# Reshaping a minibinder for Gp37

A phenylalanine sits on a strand of the Gp37 protein from Idiomarinaceae, with a helix nearby and a lysine-bearing loop just beyond it. An 82-residue minibinder is modelled against this patch.

Target sequence: MMRELIEQRLQTLTLDGEPVFQHIESATNLDSVIKNNRIATDTAFVIPMTDRGAADQLNTYQFQQPITTGVGVVIACRSINDRLGSDAIERMESLKVHVRQHLLGWEPSETYEALLFDQGRIVSFSKTAAFWLEQYRSRFTFRGQDHVS

Starting binder: RNFLGLSQEEKREYFDEFIRANGRLLGMSKEDIDRVIEAFNQRNITSKEELIEFFREFLGDYGVPPEELADWFIQWVRESLQ

The predicted pose of the binder on its target:
């Protein structure tokens, strides 16, 4: 659910009227993304991260629990023939900023609160791309079912 | 062939390429890149553990575990050899 909403959101990200990413893909985890040796163009991968239940701050028992849900956007910045790394640095910084501006504070649906940026770091280098992980979090309320005993 | 089976000259050439291509994305200054390359040129790395210890000593402050850096470099070399 969240991953699909983010994929759709990223498809609307443009710079000077052109899509920022030529490919936007879903993936199951970070490892599957960084082992991809065939990055032909700038690509975004959306991966699930951790869900975490929040404690009830008021000791209220209402078959509901706030859940903090994590989602990752891996930015693969194409870097073929950039022996000095100068183009990749500039392009990666541009990609990070545009993604962050597009996602930070965006409400994916009435179910999910606005996305907050959590953290980001470089997560791999390959001969064809550098890989940067942007981690975001949101929150939704999970509603439990009544249990008959 | 893999990284560990390369001559020391080949290892130095690939390390030079790896750090120059990627070091600034890790947050390294140009001066740090030159220093780390020179330090690698003075070493005779013959095992993955020695490579990890090199990364720990010289790139330990950039927020990436040295084991991961070693894996990335070895994979980067593998891709270069294809």
């Amino acid at each position: 659910m969240m991953r699909e909403l983010i994929e759709q959101r990223l498809q609307t990200l443009t710079l000077d009227g052109e899509p920022v990413f030529q490919h936007i893909e879903s993936a199951t985890n970070l490892d599957s993304v960084i082992k991809n040796n065939r990055i032909a163009t700038d690509t975004a991968f959306v991966i699930p991260m951790t869900d975490r239940g929040a404690a009830d701050q008021l000791n209220t028992y209402q078959f509901q629990q706030p859940i903090t849900t994590g989602v990752g956007v891996v930015i693969a910045c194409r870097s073929i023939n950039d022996r000095l790394g100068s183009d990749a640095i500039e392009r990666m910084e541009s990609l990070k900023v545009h993604v962050r501006q597009h996602l930070l504070g965006w409400e994916p649906s009435e179910t999910y609160e606005a996305l907050l940026f959590d953290q980001g770091r470089i997560v791999s280098f390959s001969k064809t791309a550098a890989f940067w992980l942007e981690q975001y979090r949101s929150r939704f309320t999970f509603r439990g079912q009544d249990h008959v005993s | 062939r893999n990284f560990l089976g390369l001559s020391q000259e080949e290892k130095r050439e690939y390390f030079d390429e790896f750090i120059r291509a990627n070091g600034r994305l890790l947050g390294m200054s140009k001066e740090d890149i030159d220093r780390v390359i020179e330090a690698f040129n003075q070493r005779n790395i013959t095992s993955k553990e020695e490579l990890i210890e090199f990364f720990r000593e010289f790139l330990g402050d950039y927020g990436v575990p040295p084991e991961e850096l070693a894996d990335w470099f070895i994979q980067w070399v593998r891709e270069s050899l294809q």

At the start, the binder's first helix meets that phenylalanine, F125, along with target A88, I89 and M92, while its fourth helix follows the target from R121 to K127. All structures and outcomes here come from computational prediction and scoring of the interface, and none has been confirmed by experiment.

Each candidate is made from the running best, initially the starting binder. Replacements always refer to binder residues.

## Candidate 1

What do N22W, W72V, E79T and S80T do together, when N22 touches target F125, W72 lies along target I122 to F125, and E79 and S80 hydrogen-bond to target K127?

Prediction: The candidate comes out behind, with no reliable placement on the target. Valine probably covers less of the strand than tryptophan, though any of the replacements could contribute.

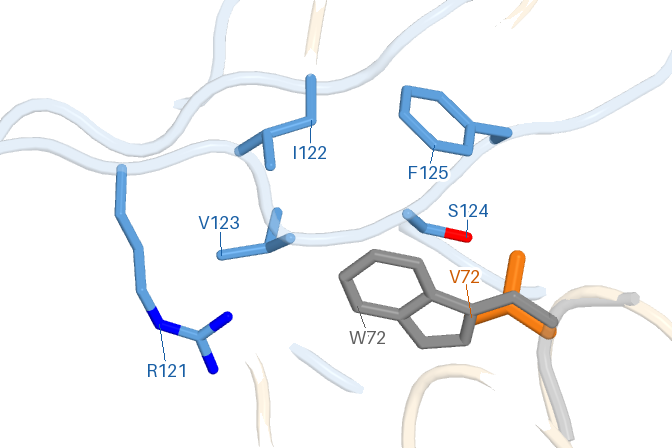
W72V is overlaid on the earlier pose, with the old side chain gray, the new one orange and target R121 to F125 blue. Each close-up shows one of several predicted models, with close polar atoms joined by dashes; the description keeps to bonds found in a majority of the models.

## Candidate 2

Binder E79 rests against target S126 and K127, hydrogen-bonding to the latter's backbone. How does E79Q fare?

Prediction: It is inferior by the score, and its binding geometry is uncertain. A neutral amide may accept that hydrogen bond less well than a carboxylate.

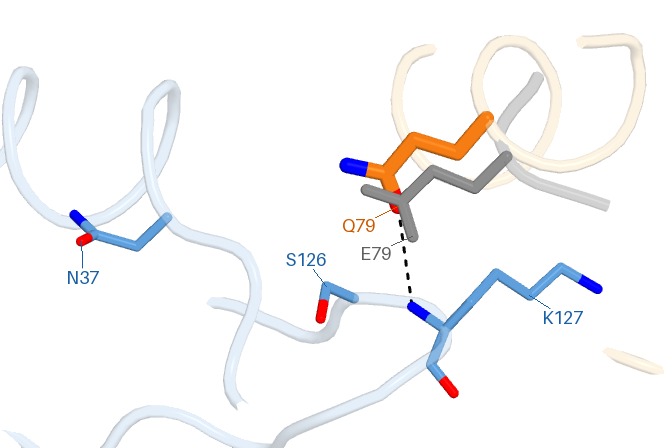
E79Q is shown with target N37, S126 and K127.

## Candidate 3

What follows from N22T, E68Q, Q75R and E79R? N22 meets target F125, E68 forms a salt bridge with target R121, Q75 has no regular partner, and E79 holds the target loop.

Prediction: A weaker binder is expected, and no clear pose emerges. The shift toward positive charge may be unwelcome near target R121 and K127.

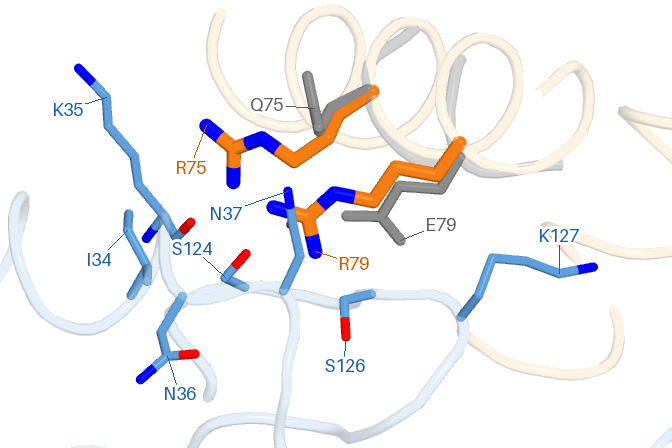
E79R and Q75R are overlaid on the earlier pose near target I34 to N37 and K127.

## Candidate 4

Binder D16 has no lasting contact, E17 grazes target K127, R24 leans on target I89, and W72 covers the strand. What comes of D16E, E17Q, R24A and W72D?

Prediction: This set falls behind and cannot be placed with confidence. A small, charged side chain where a broad ring lay is one plausible cause.

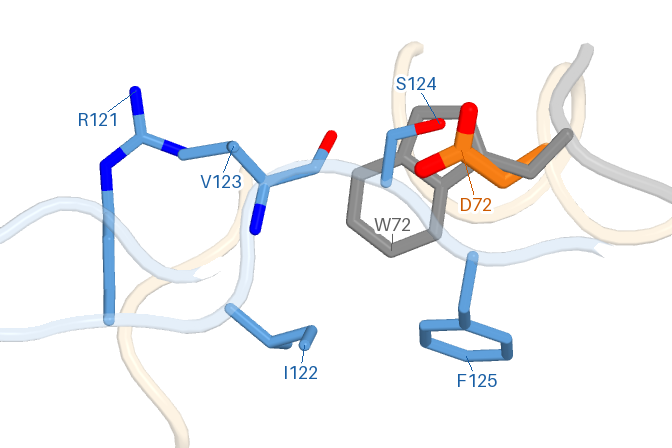
W72D appears beside target R121 to F125.

## Candidate 5

In the first helix, binder N22 touches only target F125. What does N22Y do?

Prediction: It comes out far ahead and becomes the running best. Y22 reaches target I122 as well as F125; binder L25 also gains I122, while binder L26 leaves F125. The larger aromatic side chain probably fills this hydrophobic patch better than asparagine.

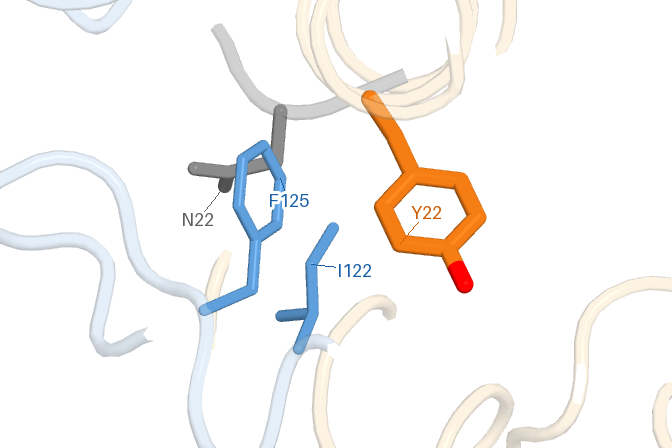
N22Y is shown with target I122 and F125.

## Candidate 6

With Y22 carried forward, binder R24 lies against S86 and I89 on the target helix. How does R24H compare?

Prediction: A much weaker binder is expected, with no dependable pose. Histidine's short, rigid side chain may follow the helix surface less well than arginine's flexible one.

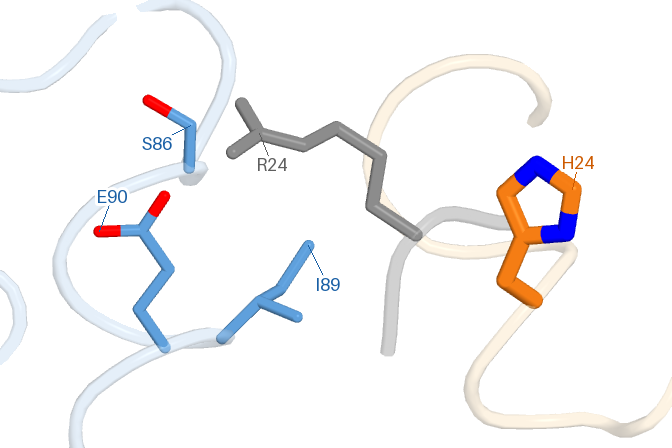
R24H appears with target S86, I89 and E90.

## Candidate 7

Binder W72 stretches from the fourth helix across target I122, V123, S124 and F125. What happens with W72N?

Prediction: The score ranks it far inferior, and its placement is unresolved. Asparagine is probably too small and polar to cover this stretch.

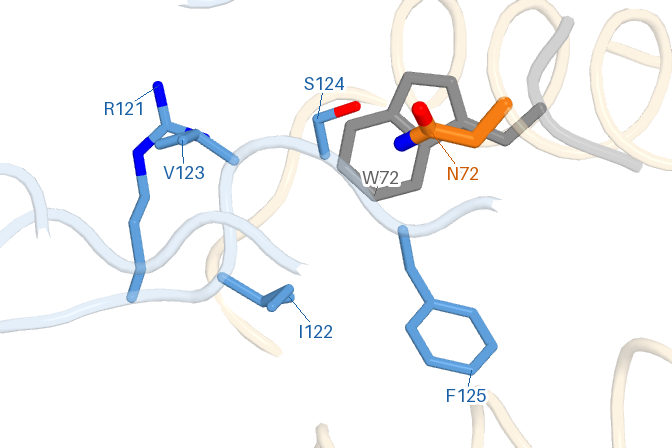
W72N is drawn beside target R121 to F125.

## Candidate 8

What if the same tryptophan, lying along target I122 to F125, undergoes W72F?

Prediction: The candidate lands far behind, without a trustworthy pose. An aromatic ring alone seems insufficient in these surroundings, perhaps because phenylalanine offers less surface.

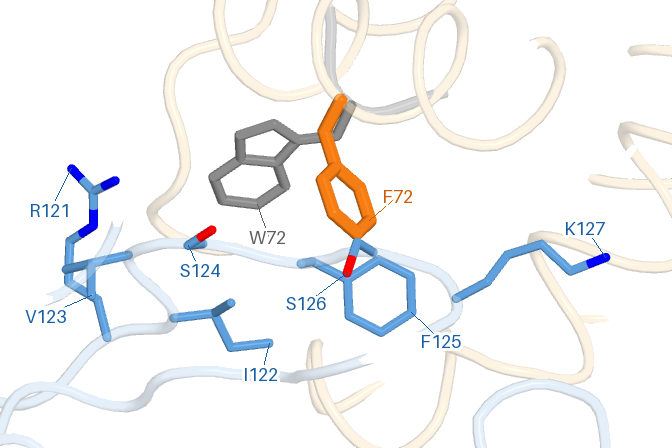
W72F is overlaid on the earlier pose beside target R121 to K127.

## Candidate 9

Binder E68 pairs its negative charge with target R121. What is the effect of E68T?

Prediction: The result is about level, and the running best keeps E68. T68 has no persistent target contact, suggesting that the salt bridge adds little, as is common for charge pairs exposed to water.

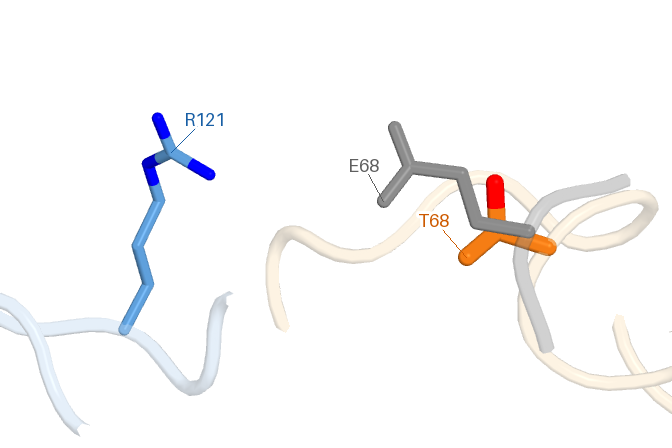
E68T is shown with target R121.

## Candidate 10

How do E17H, R24G, E79R and S80A fare, given that E17 touches target R83, R24 meets target S86 and I89, and E79 and S80 hydrogen-bond to target K127?

Prediction: Binding is expected to be much weaker, and no convincing arrangement appears. Glycine may loosen the first helix while the fourth loses its hydrogen bonds to the loop, but these effects cannot be separated.

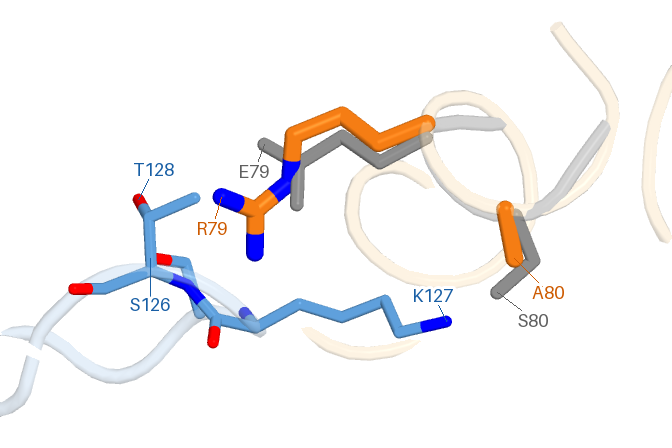
E79R and S80A are overlaid on the earlier pose near target S126, K127 and T128.

## Candidate 11

Binder Y22 contacts target I122 and F125, R24 target S86 and I89, E68 target R121, and E79 the target K127 backbone. What do Y22F, R24P, E68R and E79R bring?

Prediction: Together they are inferior by the score. F22 keeps tyrosine's partners, P24 retains I89, R68 loses the salt bridge, and R79 rests on target K127 and T128 without the hydrogen bond. Binder L25 also loses I89, and W72 loses I122. Lost polar contacts or a proline-strained helix could be responsible.

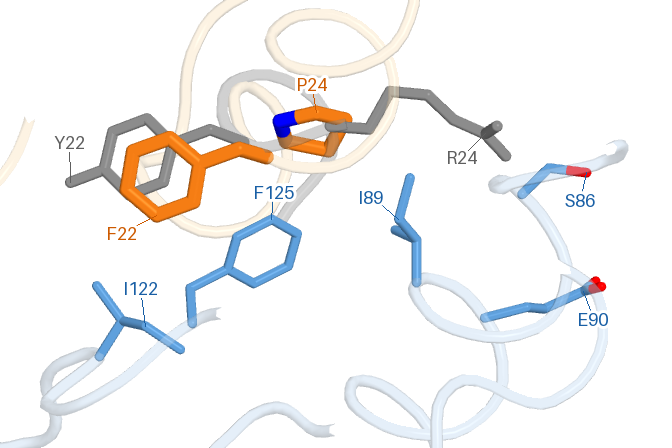
R24P and Y22F appear with target S86, I89, E90, I122 and F125.

## Candidate 12

What about R24P, V64L, E68S and E79Q? R24 meets the target helix, loop residue V64 skims target R121 and I122, E68 pairs with R121, and E79 bonds to target K127.

Prediction: This candidate trails far behind, its position on the target uncertain. E79Q was already unfavorable alone in the starting binder, and proline in a helix may add to the cost.

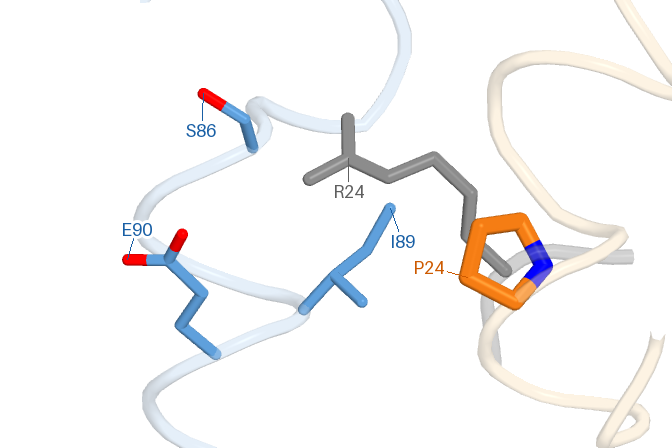
R24P is overlaid on the earlier pose near target S86, I89 and E90.

## Candidate 13

Binder R24 touches target S86 and I89, E67 has no regular partner, W72 spans the strand, and W76 covers target F125 to K127. How do R24A, E67Q, W72S and W76F compare?

Prediction: They are far inferior by the score. A24 only brushes target I89 and E93, and neither Q67 nor S72 holds a contact. F76 keeps tryptophan's partners, and binder S80 gains packing against K127. Lost coverage at 72 and 24 is the likeliest explanation.

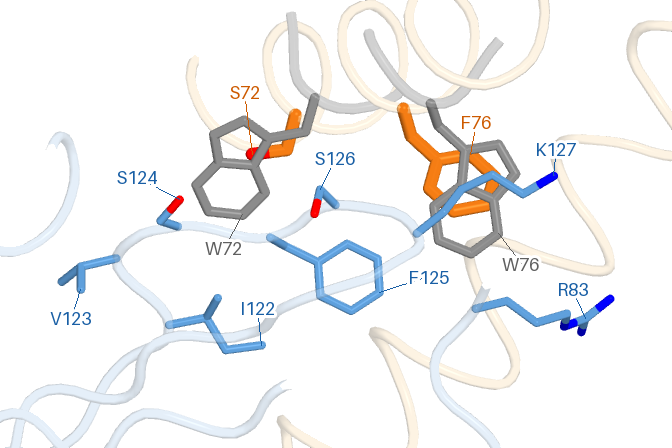
W76F and W72S are shown with target R83 and I122 to K127.

## Candidate 14

What does W72Y do where tryptophan covers target I122 through F125?

Prediction: It is expected to be a weaker binder. Y72 retains target I122, S124 and F125 but loses V123, so its ring appears to reproduce only part of tryptophan's fit.

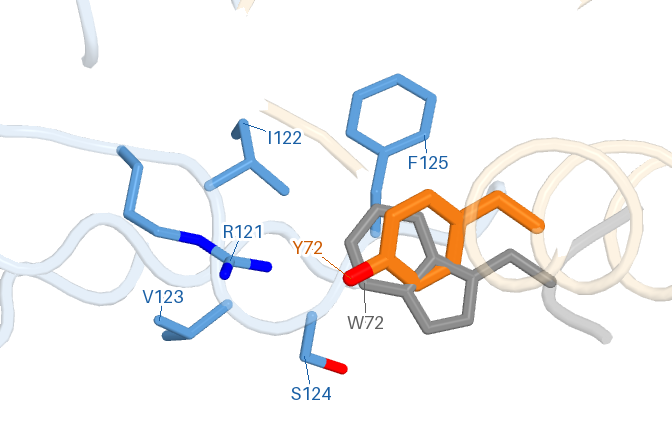
W72Y appears beside target R121 to F125.

## Candidate 15

Binder L25 nestles among target I89, M92, I122 and F125, between helix and strand. How does L25F fare?

Prediction: It roughly ties with the running best and is not carried forward. F25 keeps those partners and adds target A130, but binder Y22 loses I122. The gain and loss may cancel.

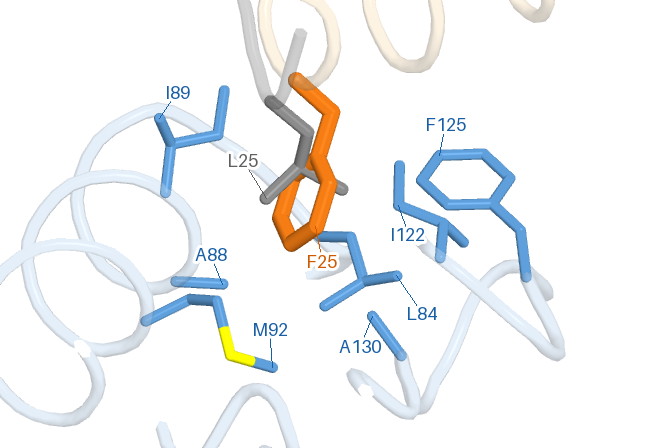
L25F is shown among target I89, M92, I122, F125 and A130.

## Candidate 16

What results from E17N, A21I, L25V and E79K? E17 touches target R83, A21 grazes target I89 and F125, L25 sits between helix and strand, and E79 bonds to target K127.

Prediction: The set comes out far behind and finds no reliable pose. Redistributing bulk around F125 may spoil the fit, and the new lysine may repel K127.

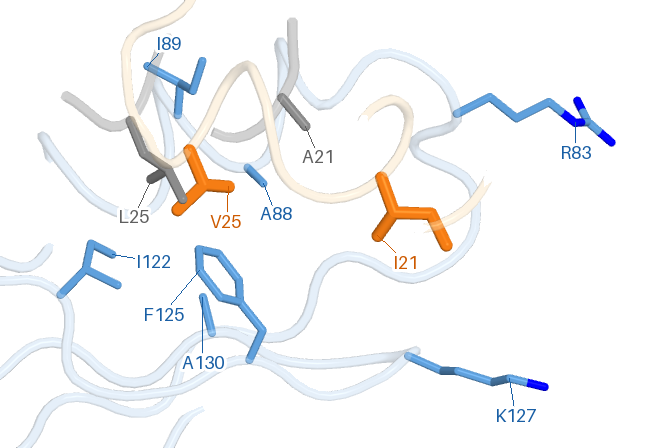
L25V and A21I appear with target A88, I89, I122 and F125.

## Candidate 17

Binder Y22 lies against target I122 and F125, while D32, D34 and S47 make no sustained contact. What do Y22N, D32A, D34N and S47T do?

Prediction: Much weaker binding is expected. N22 touches only F125. Binder L25 loses I122 and W76 loses F125, although L26 regains F125 and E79 regains target S126. This largely reverses candidate 5, which suggests the missing ring matters, though the other replacements could contribute.

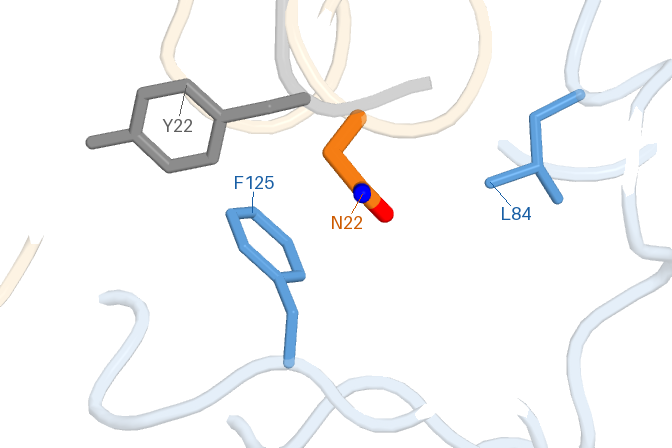
Y22N is shown near target L84 and F125, with the old binder overlaid on the new pose.

## Candidate 18

How do E17R, L25I, L69H and W72F fare? E17 touches target R83, L25 meets target I89, M92, I122 and F125, L69 has no regular partner, and W72 spans the strand.

Prediction: The combination is superior by the score and becomes the running best. I25 exchanges I122 for target W132 and makes a backbone hydrogen bond to target K96. Binder R24 gains a salt bridge with target E93. F72 covers target V123 to F125, while R17 and H69 have no lasting contacts.

Closer engagement of the target helix may compensate for the smaller ring, which fared very poorly alone. No single replacement can take the credit.

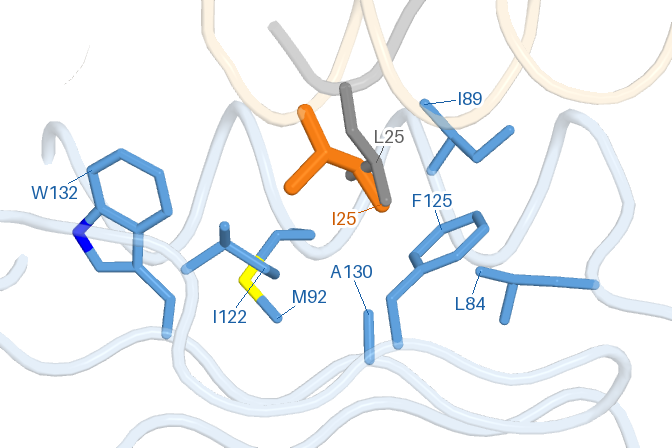
L25I is drawn among target I89, M92, I122, F125 and W132.

## Candidate 19

Binder Y22 contacts target I122 and F125, V64 skims target R121 and I122, E68 pairs with R121, and W76 meets F125 and target K127. What follows from Y22H, V64D, E68D and W76F?

Prediction: The candidate falls far behind, with its binding geometry unsettled. Shrinking both rings beside F125 may weaken the packing, and a charge near I122 could add to the penalty.

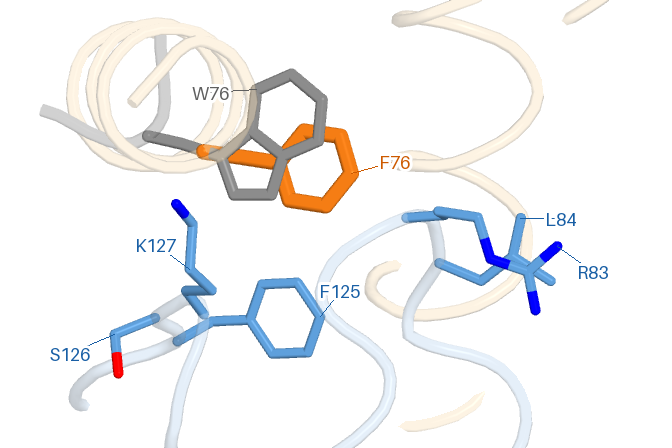
W76F appears with target R83, L84 and F125 to K127.

## Which design ranks highest?

Candidate 18 is the overall best, far ahead of the start in the prediction and with a confidently modelled interface. It carries N22Y together with E17R, L25I, L69H and W72F.

Final binder: RNFLGLSQEEKREYFDRFIRAYGRILGMSKEDIDRVIEAFNQRNITSKEELIEFFREFLGDYGVPPEEHADFFIQWVRESLQ

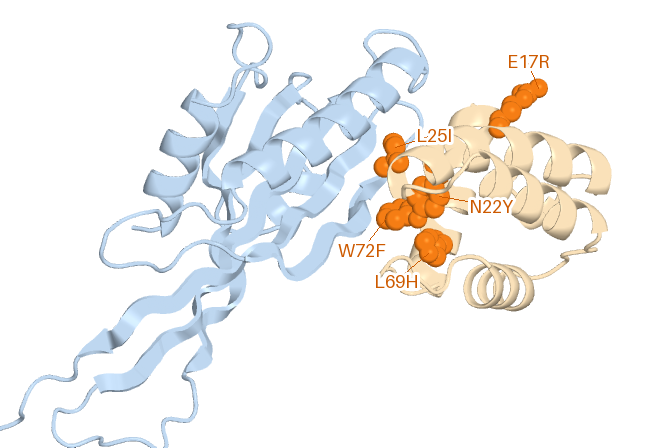
The final complex shows the target in pale blue and the binder in pale orange, with side chains that differ from the start as orange spheres.

## What does this target want from a binder?

The predictions favor hydrophobic packing around target F125, supplied by binder F18, Y22, I25, F72 and W76. Tyrosine at 22, which also reaches target I122, is the clearest single gain. Position 25 suits a sizeable nonpolar side chain: leucine, phenylalanine or, in the final combination, isoleucine. Position 72 favors a broad ring along the strand. Tryptophan beats every single replacement tried there, and phenylalanine comes out ahead only alongside other changes.

At the edges, the predictions favor arginine at 24 against target I89 and E93, and glutamate at 79 for the target K127 backbone. The salt bridge from binder E68 to target R121 appears dispensable. They argue against small polar side chains at 22 or 72, histidine at 24 and glutamine at 79. Positive charge at 79 and proline or glycine at 24 also look best avoided, though these were tried only in combinations.